Shaping a minibinder against a STAS domain protein

A tryptophan on a helix marks this site on the target, a STAS domain-containing protein from Streptosporangiales. Leucine and alanine side chains lie along the same helix, and a nearby strand adds a methionine.

Target sequence: MYDRRPPRSRMTFETDDRARVTLVSHPFGLRITGEIDRGNRHLLAGALTWALLAGSHDIRLDLSGLTFIDVAGMRLIVTAAARLSSDREVILDPISPAVRRVLSLTGWDQAPGLRVCS

Starting binder, 72 residues: SEEEERYFRKAIYLLAAYGISYEEAKRQAEEIMEFFAGDPERKEFFERFLKALERYKDEYEEYEKRYREASR

Folding the sequences together gives this model.
Amino acid sequence: MYDRRPPRSRMTFETDDRARVTLVSHPFGLRITGEIDRGNRHLLAGALTWALLAGSHDIRLDLSGLTFIDVAGMRLIVTAAARLSSDREVILDPISPAVRRVLSLTGWDQAPGLRVCS
Amino acid sequence: SEEEERYFRKAIYLLAAYGISYEEAKRQAEEIMEFFAGDPERKEFFERFLKALERYKDEYEEYEKRYREASR
């Protein structure tokens, strides 16, 4: 049984007042809140790189608090999923209306290595 | 190993290309080691990654500098 309150269960990558990206352990992945655009996409890109390096299993993204993301930001997530080995996925769970809109426009909900949960 | 070194180098260059300073990348690697304090294998993996990051410091800072200049 895992520890209900581990001493270190999150790590925040955020250095910008518009968005916060946090590495979490149960389930392993990232929580992303706020708005992602050209000015801060590097925060998301960096966090995805660390998550890819750190994890040995699926990477779950909690996007419920993500109020805006541009196409280039979503492409970072899709690219990260494509870099995983065939037995791993990036799982978008849950998504926000902003994320759903970009996925609808691009068709990337069918991208390799990506799974979208409602 | 050679495969691990190649994997580390790719991650290092991506972090630099995204404009994350060397000091910040080093801080983040150290913080992730603490995130995995209860998992010795993952902690040791990141200790090796931190050593790789230090070996490539000059290349990292050169590449980061190029990114900053290109993003102006």

All structures and binding outcomes here are computed predictions, not measurements.

At the start, the binder's first helix lies along target Ala45, Thr49, Trp50 and Leu53. Its second helix reaches from Trp50 to the target's strands, and its third brings phenylalanines against target Trp50, Leu53 and Ala54. Each step makes two changes to the working design, meaning the best binder so far, and is compared with it.

Q: True or false: Ala29→Met with Phe35→Ile would outperform the starting design in predicted binding.

A: False, it falls far short. In the second helix, Phe35 spreads across target Ser9, Arg10, Leu23, Val24 and Ser25, whereas Ile35 reaches only Arg10 and Met11. Met29 stays against target Trp50, but binder Phe46 loses that contact. Losing the broad ring and crowding the tryptophan are both plausible causes.

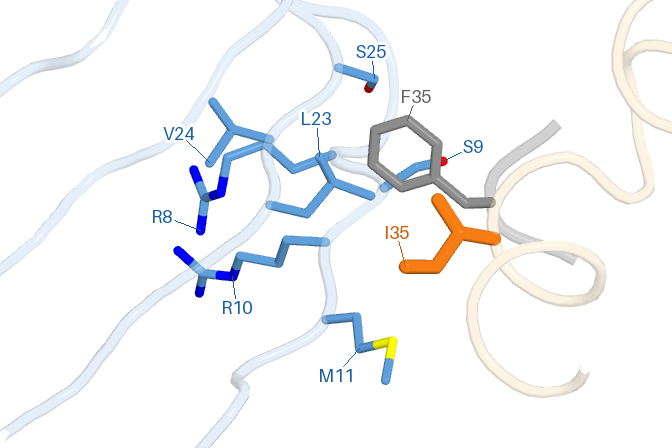
Phe35→Ile near target Ser9, Arg10, Met11 and Leu23, with the old side chain gray, the new one orange and target residues blue. The close-ups each come from a single predicted structure, whose polar contacts are dashed; the description keeps to bonds found in a majority of the models.

Q: Do Ile32→Leu and Tyr56→Gln damage binding?

A: They don't; predicted binding improves, and both enter the working design. Leu32, in the second helix, touches target Met11 and Trp50 as isoleucine does, while third-helix position 56 has no lasting contact either way. Binder Gln28 loses target Phe13. The contacts don't explain the gain, though leucine's greater ease in a helix may contribute.

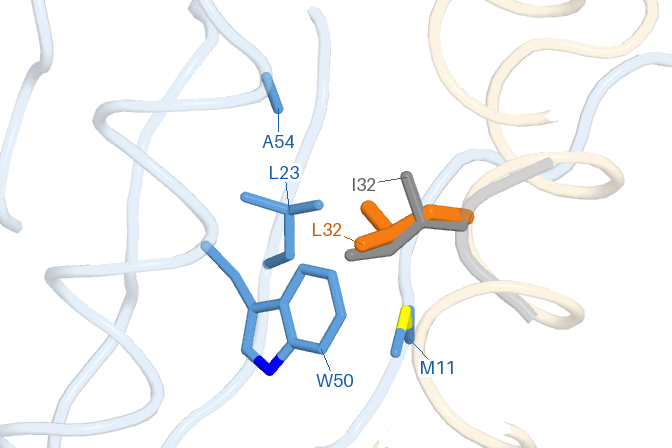
Ile32→Leu among target Met11, Leu23, Trp50 and Ala54.

Q: Do Ala29→Ile and Glu31→Tyr make the design bind better?

A: No, it is predicted to bind far worse. These second-helix positions keep their target partners, Trp50 and Met11 respectively, but binder Gln28 slips off Met11. Both larger replacements for Ala29 accompany heavy losses, suggesting little room beside the tryptophan, although neither is tested alone.

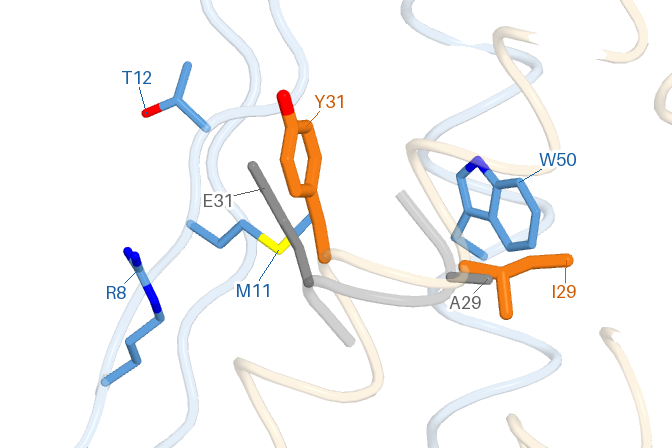
Glu31→Tyr and Ala29→Ile with target Met11, Thr12 and Trp50.

Q: Up, down or flat: how do Leu15→Ile and Phe45→Glu affect predicted binding?

A: Sharply down. First-helix position 15 still meets target Thr49 and Trp50. In the third helix, Phe45 rests against target Leu53, which Glu45 only grazes. A carboxylate is probably poor cover for that nonpolar side chain, though Ile15 may share the blame.

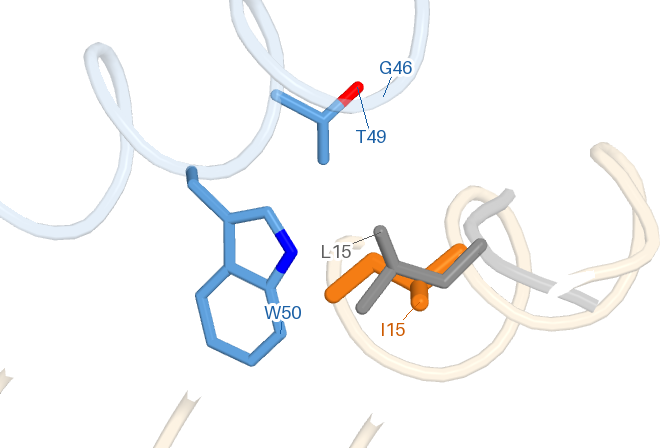
Leu15→Ile beside target Gly46, Thr49 and Trp50.

Q: Is Tyr18→Met with Ala25→Phe a gain, a loss or neutral?

A: A large predicted loss. Beforehand, first-helix Tyr18 lies against target Ala45, and second-helix Ala25 just brushes target Trp50. The variant cannot be placed reliably, so its contacts are unknown. One possibility is that a phenyl ring does not fit in the alanine's space.

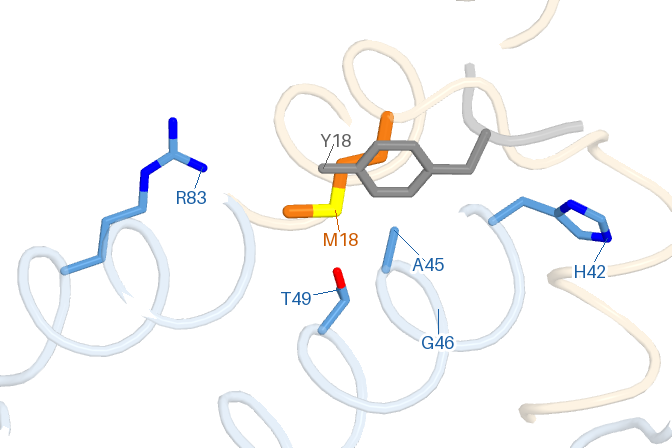
Tyr18→Met near target His42, Ala45 and Thr49.

Q: Does the variant with Leu15→Ile and Ala25→Asn outperform the working design?

A: No, its computed binding is far weaker. Ile15 retains target Thr49 and Trp50, and Asn25 skims Trp50 as alanine does. Binder Tyr7 loses its hydrogen bond to the backbone of target Leu52, but otherwise the contacts explain little. Both new residues favor helices less than those they replace, which may matter.

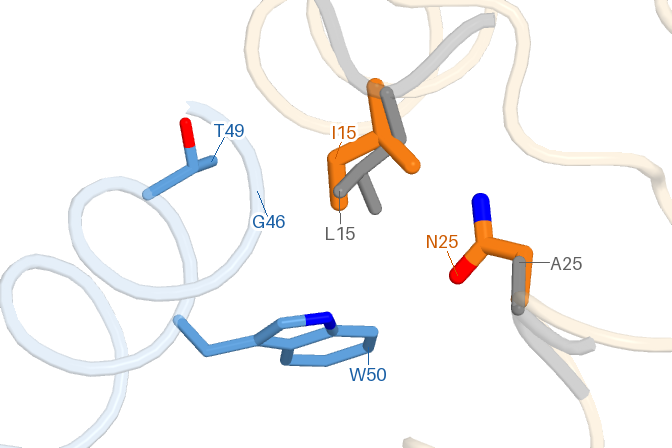
Leu15→Ile and Ala25→Asn with target Gly46, Thr49 and Trp50.

Q: True or false: Phe8→Ile with Glu31→Arg would beat the working design.

A: True, predicted binding improves, and both changes are kept. Arg31 preserves the contact with target Met11 and adds a hydrogen bond to the backbone of Thr12, while binder Gln28 regains target Phe13. First-helix position 8 gives up a faint contact with target Leu53. Arginine's long reach and hydrogen-bond donors offer a likely explanation, though Ile8 could contribute.

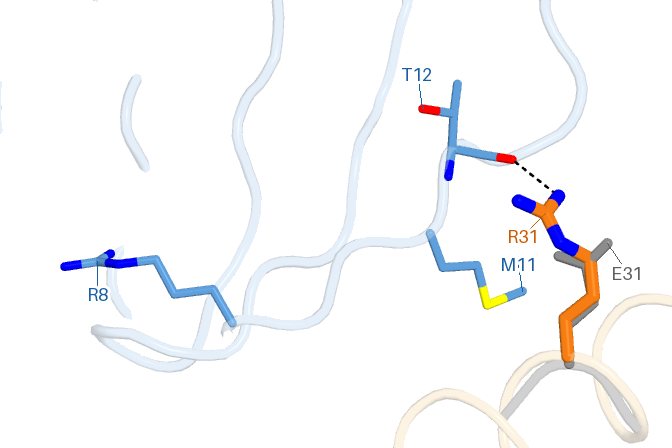
Glu31→Arg beside target Arg8, Met11 and Thr12.

Q: Do Tyr18→Ser and Gln28→Met harm binding?

A: They do; modelled binding suffers. Tyr18 sits against target Ala45, whereas little Ser18 only skims His42, Ala45 and Gly46. In the second helix, Met28 keeps glutamine's contacts with target Met11, Phe13 and Trp50 but loses the hydrogen bond to Trp50. Either change could be responsible.

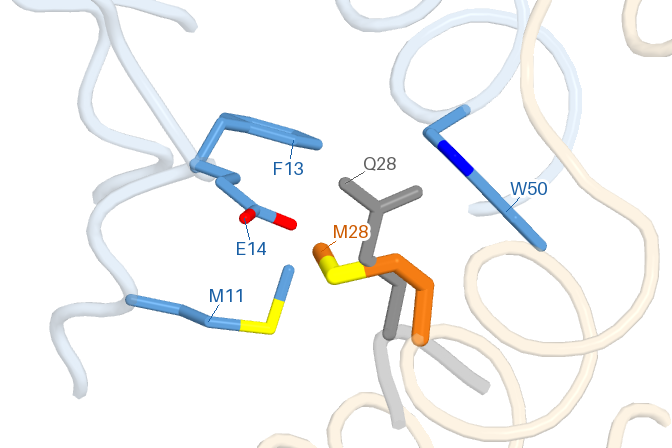
Gln28→Met among target Met11, Phe13, Glu14 and Trp50.

Q: Do Phe36→Trp and Phe49→Leu strengthen binding?

A: No, it is expected to be far weaker. Second-helix Trp36 keeps target Ala54, adding a hydrogen bond to its backbone and a contact with target Phe28. However, third-helix Phe49 covers target Trp50 and Leu53, while Leu49 hardly reaches Trp50. The lost cover may outweigh the additions, or the larger ring at 36 may fit awkwardly.

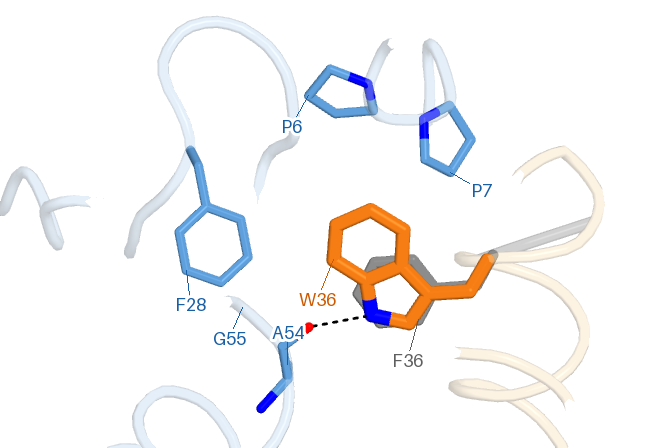
Phe36→Trp near target Phe28, Ala54 and Gly55.

Q: With Leu32→Gln and Phe35→Tyr, is predicted binding up, down or flat?

A: Far down, with no dependable structure for the complex. In the working design, Leu32 touches target Met11 and Trp50, while Phe35 lies across the strands and makes a backbone hydrogen bond to target Ser9. Both changes bring polar groups to these close-fitting spots, where they might shed water without finding partners.

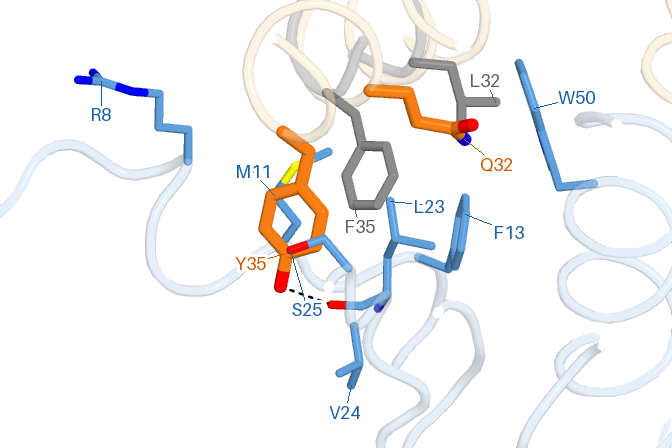
Phe35→Tyr and Leu32→Gln with target Met11, Leu23, Ser25 and Trp50.

Q: Gain, loss or neutral: which describes Ile20→Lys with Gln28→Arg?

A: Loss, and a large one in the prediction. Ile20, in a binder loop, lightly touches target His42. Lys20 and Arg28 both form salt bridges with target Glu14, and Arg28 bonds to the backbone of target Phe13. Yet position 28 loses target Met11 and its bond to Trp50, and binder Arg31 and Phe35 lose their hydrogen bonds. The new charge pairs may pull the second helix out of position.

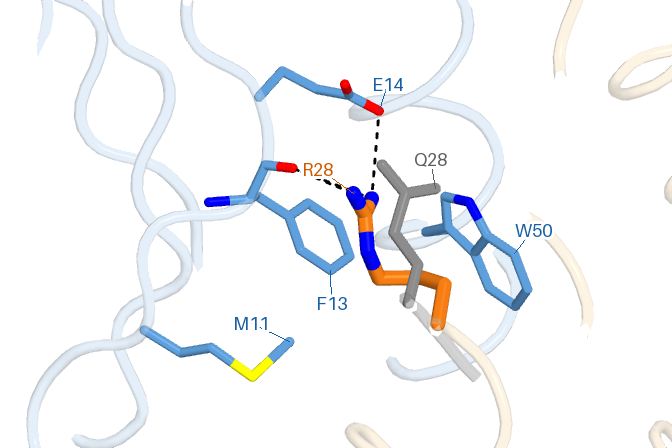
Gln28→Arg beside target Phe13, Glu14 and Trp50.

Q: Does Phe35→Val with Arg42→Phe outperform the working design?

A: No, it underperforms greatly in predicted binding. The changes remove the ring lying over the target's strands and a third-helix arginine that hydrogen-bonds to the backbone of target Ala54. Either could matter, but the variant's placement is too uncertain to show new contacts.

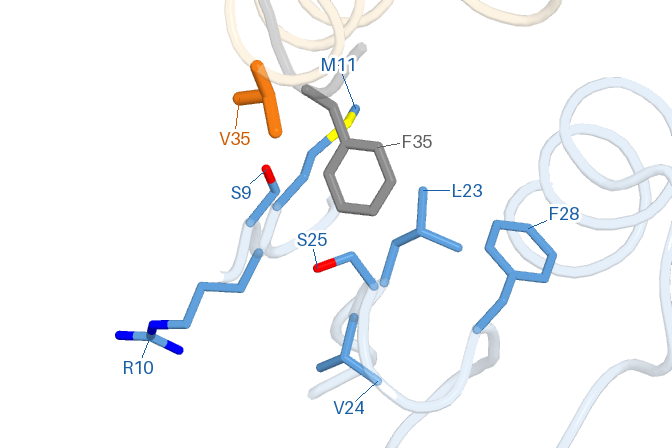
Phe35→Val, laid onto the earlier design's pose, near target Ser9, Arg10, Leu23 and Val24.

Q: True or false: Tyr18→His with Ile20→Val would bind better than the working design.

A: False, it is predicted to bind worse. His18 keeps the contact with target Ala45, and the light touch at position 20 moves from target His42 to Gly46. Binder Glu24 also loses target Glu14. These small shifts give no clear cause.

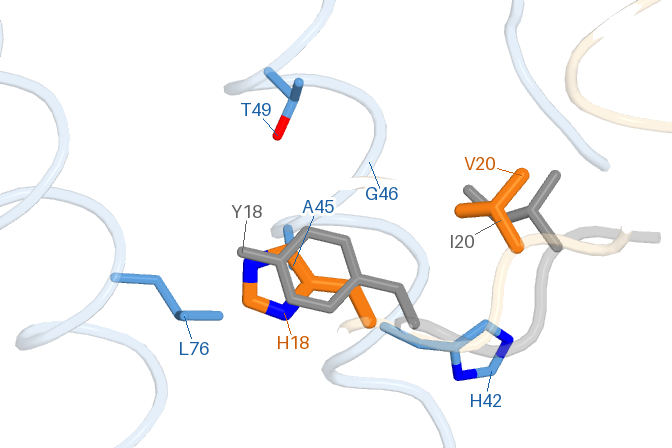
Tyr18→His and Ile20→Val near target His42, Ala45 and Gly46.

Q: Is binding damaged by Arg31→Ser and Phe35→Ile?

A: Yes, computed binding suffers badly. Ser31 still touches target Met11 but lacks arginine's bond to Thr12. Ile35 again reaches only target Arg10 and Met11, giving up Ser9 and the stretch from Leu23 to Ser25. The repeat strengthens the inference that a compact, branched side chain cannot replace this ring.

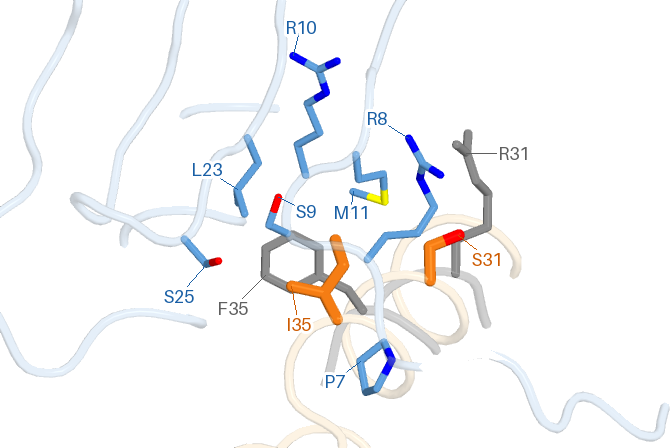
Phe35→Ile and Arg31→Ser with target Ser9, Arg10, Met11 and Leu23.

Q: Do Ala11→Lys and Tyr18→Phe improve binding?

A: No, the prediction is far worse. Both first-helix positions keep their target partners, Leu53 and Ala45 respectively. Elsewhere, binder Tyr7 loses its bond to target Leu52, and binder Gln28 loses target Met11 and its bond to Trp50. A long, charged lysine in alanine's place may shift the binder, though the missing tyrosine hydroxyl could also count.

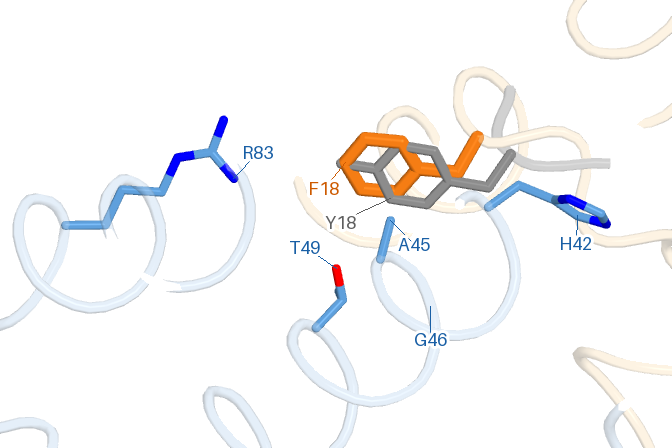
Tyr18→Phe near target His42, Ala45 and Thr49.

Q: Up, down or flat: where do Tyr18→Asn and Phe35→Gln take predicted binding?

A: Steeply down. Asn18 still meets target Ala45. Gln35 touches target Arg10 and Met11 and hydrogen-bonds to the backbones of Met11 and Leu23, but lets go of Ser9, Val24 and Ser25. New polar bonds seem a poor substitute for the ring's broad surface, although Asn18 may add to the cost.

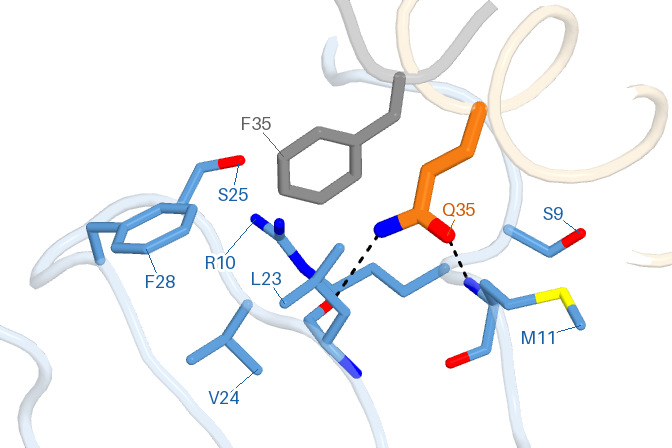
Phe35→Gln among target Arg10, Met11, Leu23 and Ser25.

Q: Do Tyr7→Arg and Gln28→Thr count as a gain, a loss or neutral?

A: A predicted gain, and both join the working design. First-helix Arg7 stays against target Leu53 and bonds to its backbone, where tyrosine bonds to that of Leu52. Thr28 keeps target Phe13 and Trp50 while dropping Met11 and the Trp50 hydrogen bond, so that bond appears dispensable. Binder Leu15 now reaches target Gly46, perhaps reflecting a closer fit, but neither change can be credited alone.

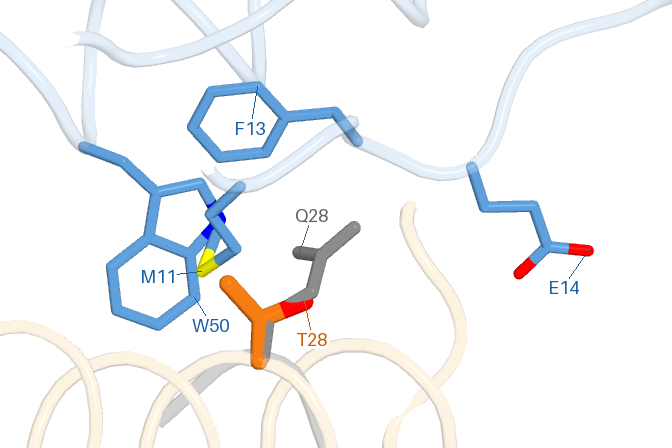
Gln28→Thr beside target Met11, Phe13 and Trp50.

Q: Does Glu4→Asn with Tyr18→His outperform the working design?

A: No, their predicted binding is alike, so neither change is kept. First-helix position 4 has no stable target contact before or after, and His18 retains target Ala45. Binder Ile20 gains target His42, while binder Phe35 loses target Val24 and the bond to Ser9. Histidine looks tolerable here, hinting that its earlier setback comes from Val20 or from the different surrounding sequence.

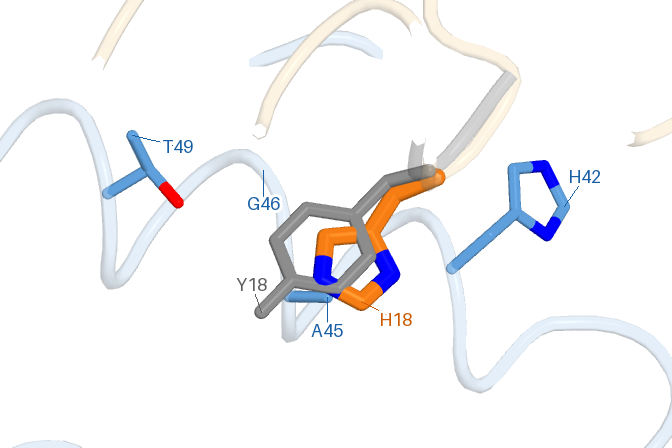
Tyr18→His near target His42, Ala45, Gly46 and Thr49.

The best design carries Tyr7→Arg, Phe8→Ile, Gln28→Thr, Glu31→Arg, Ile32→Leu and Tyr56→Gln. It is predicted to bind far better than the start, and its interface is modelled with confidence.

Final sequence: SEEEERRIRKAIYLLAAYGISYEEAKRTAERLMEFFAGDPERKEFFERFLKALERQKDEYEEYEKRYREASR

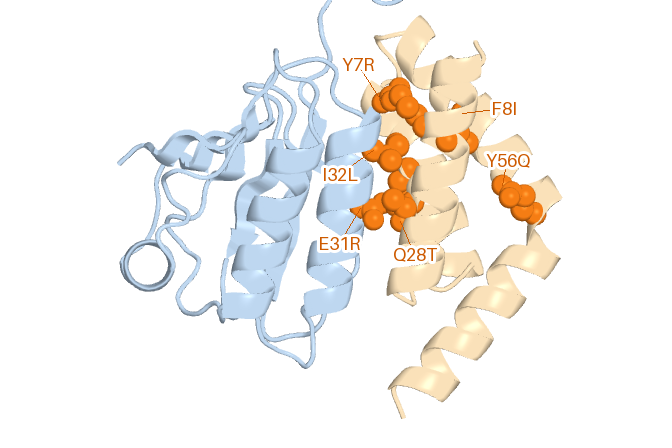
The whole final complex, with the target pale blue, the binder pale orange and side chains that differ from the start as orange spheres.

The predictions favor nonpolar cover over target Trp50, Leu53 and Ala54, supplied by binder Leu15, Leu32, Phe36, Phe45, Phe46 and Phe49. They also favor phenylalanine at binder position 35, across the target's strands, since every replacement tried comes with a large loss. Alanine appears to suit binder positions 11, 25 and 29, close against the target helix, and a compact threonine fits at 28. At the edges, the favored design has arginines at 7 and 31 bonding to target backbone, and tyrosine at 18 against target Ala45, where histidine may also serve.

Because the changes come in pairs, these preferences remain inferences. The predictions argue against enlarging those alanines, swapping binder Leu15 for isoleucine, shrinking the central aromatic rings, or putting polar groups at binder positions 32, 35 and 45. They also give no reward for new salt bridges or hydrogen bonds that come with the loss of that nonpolar cover or of the second helix's hold on the strands.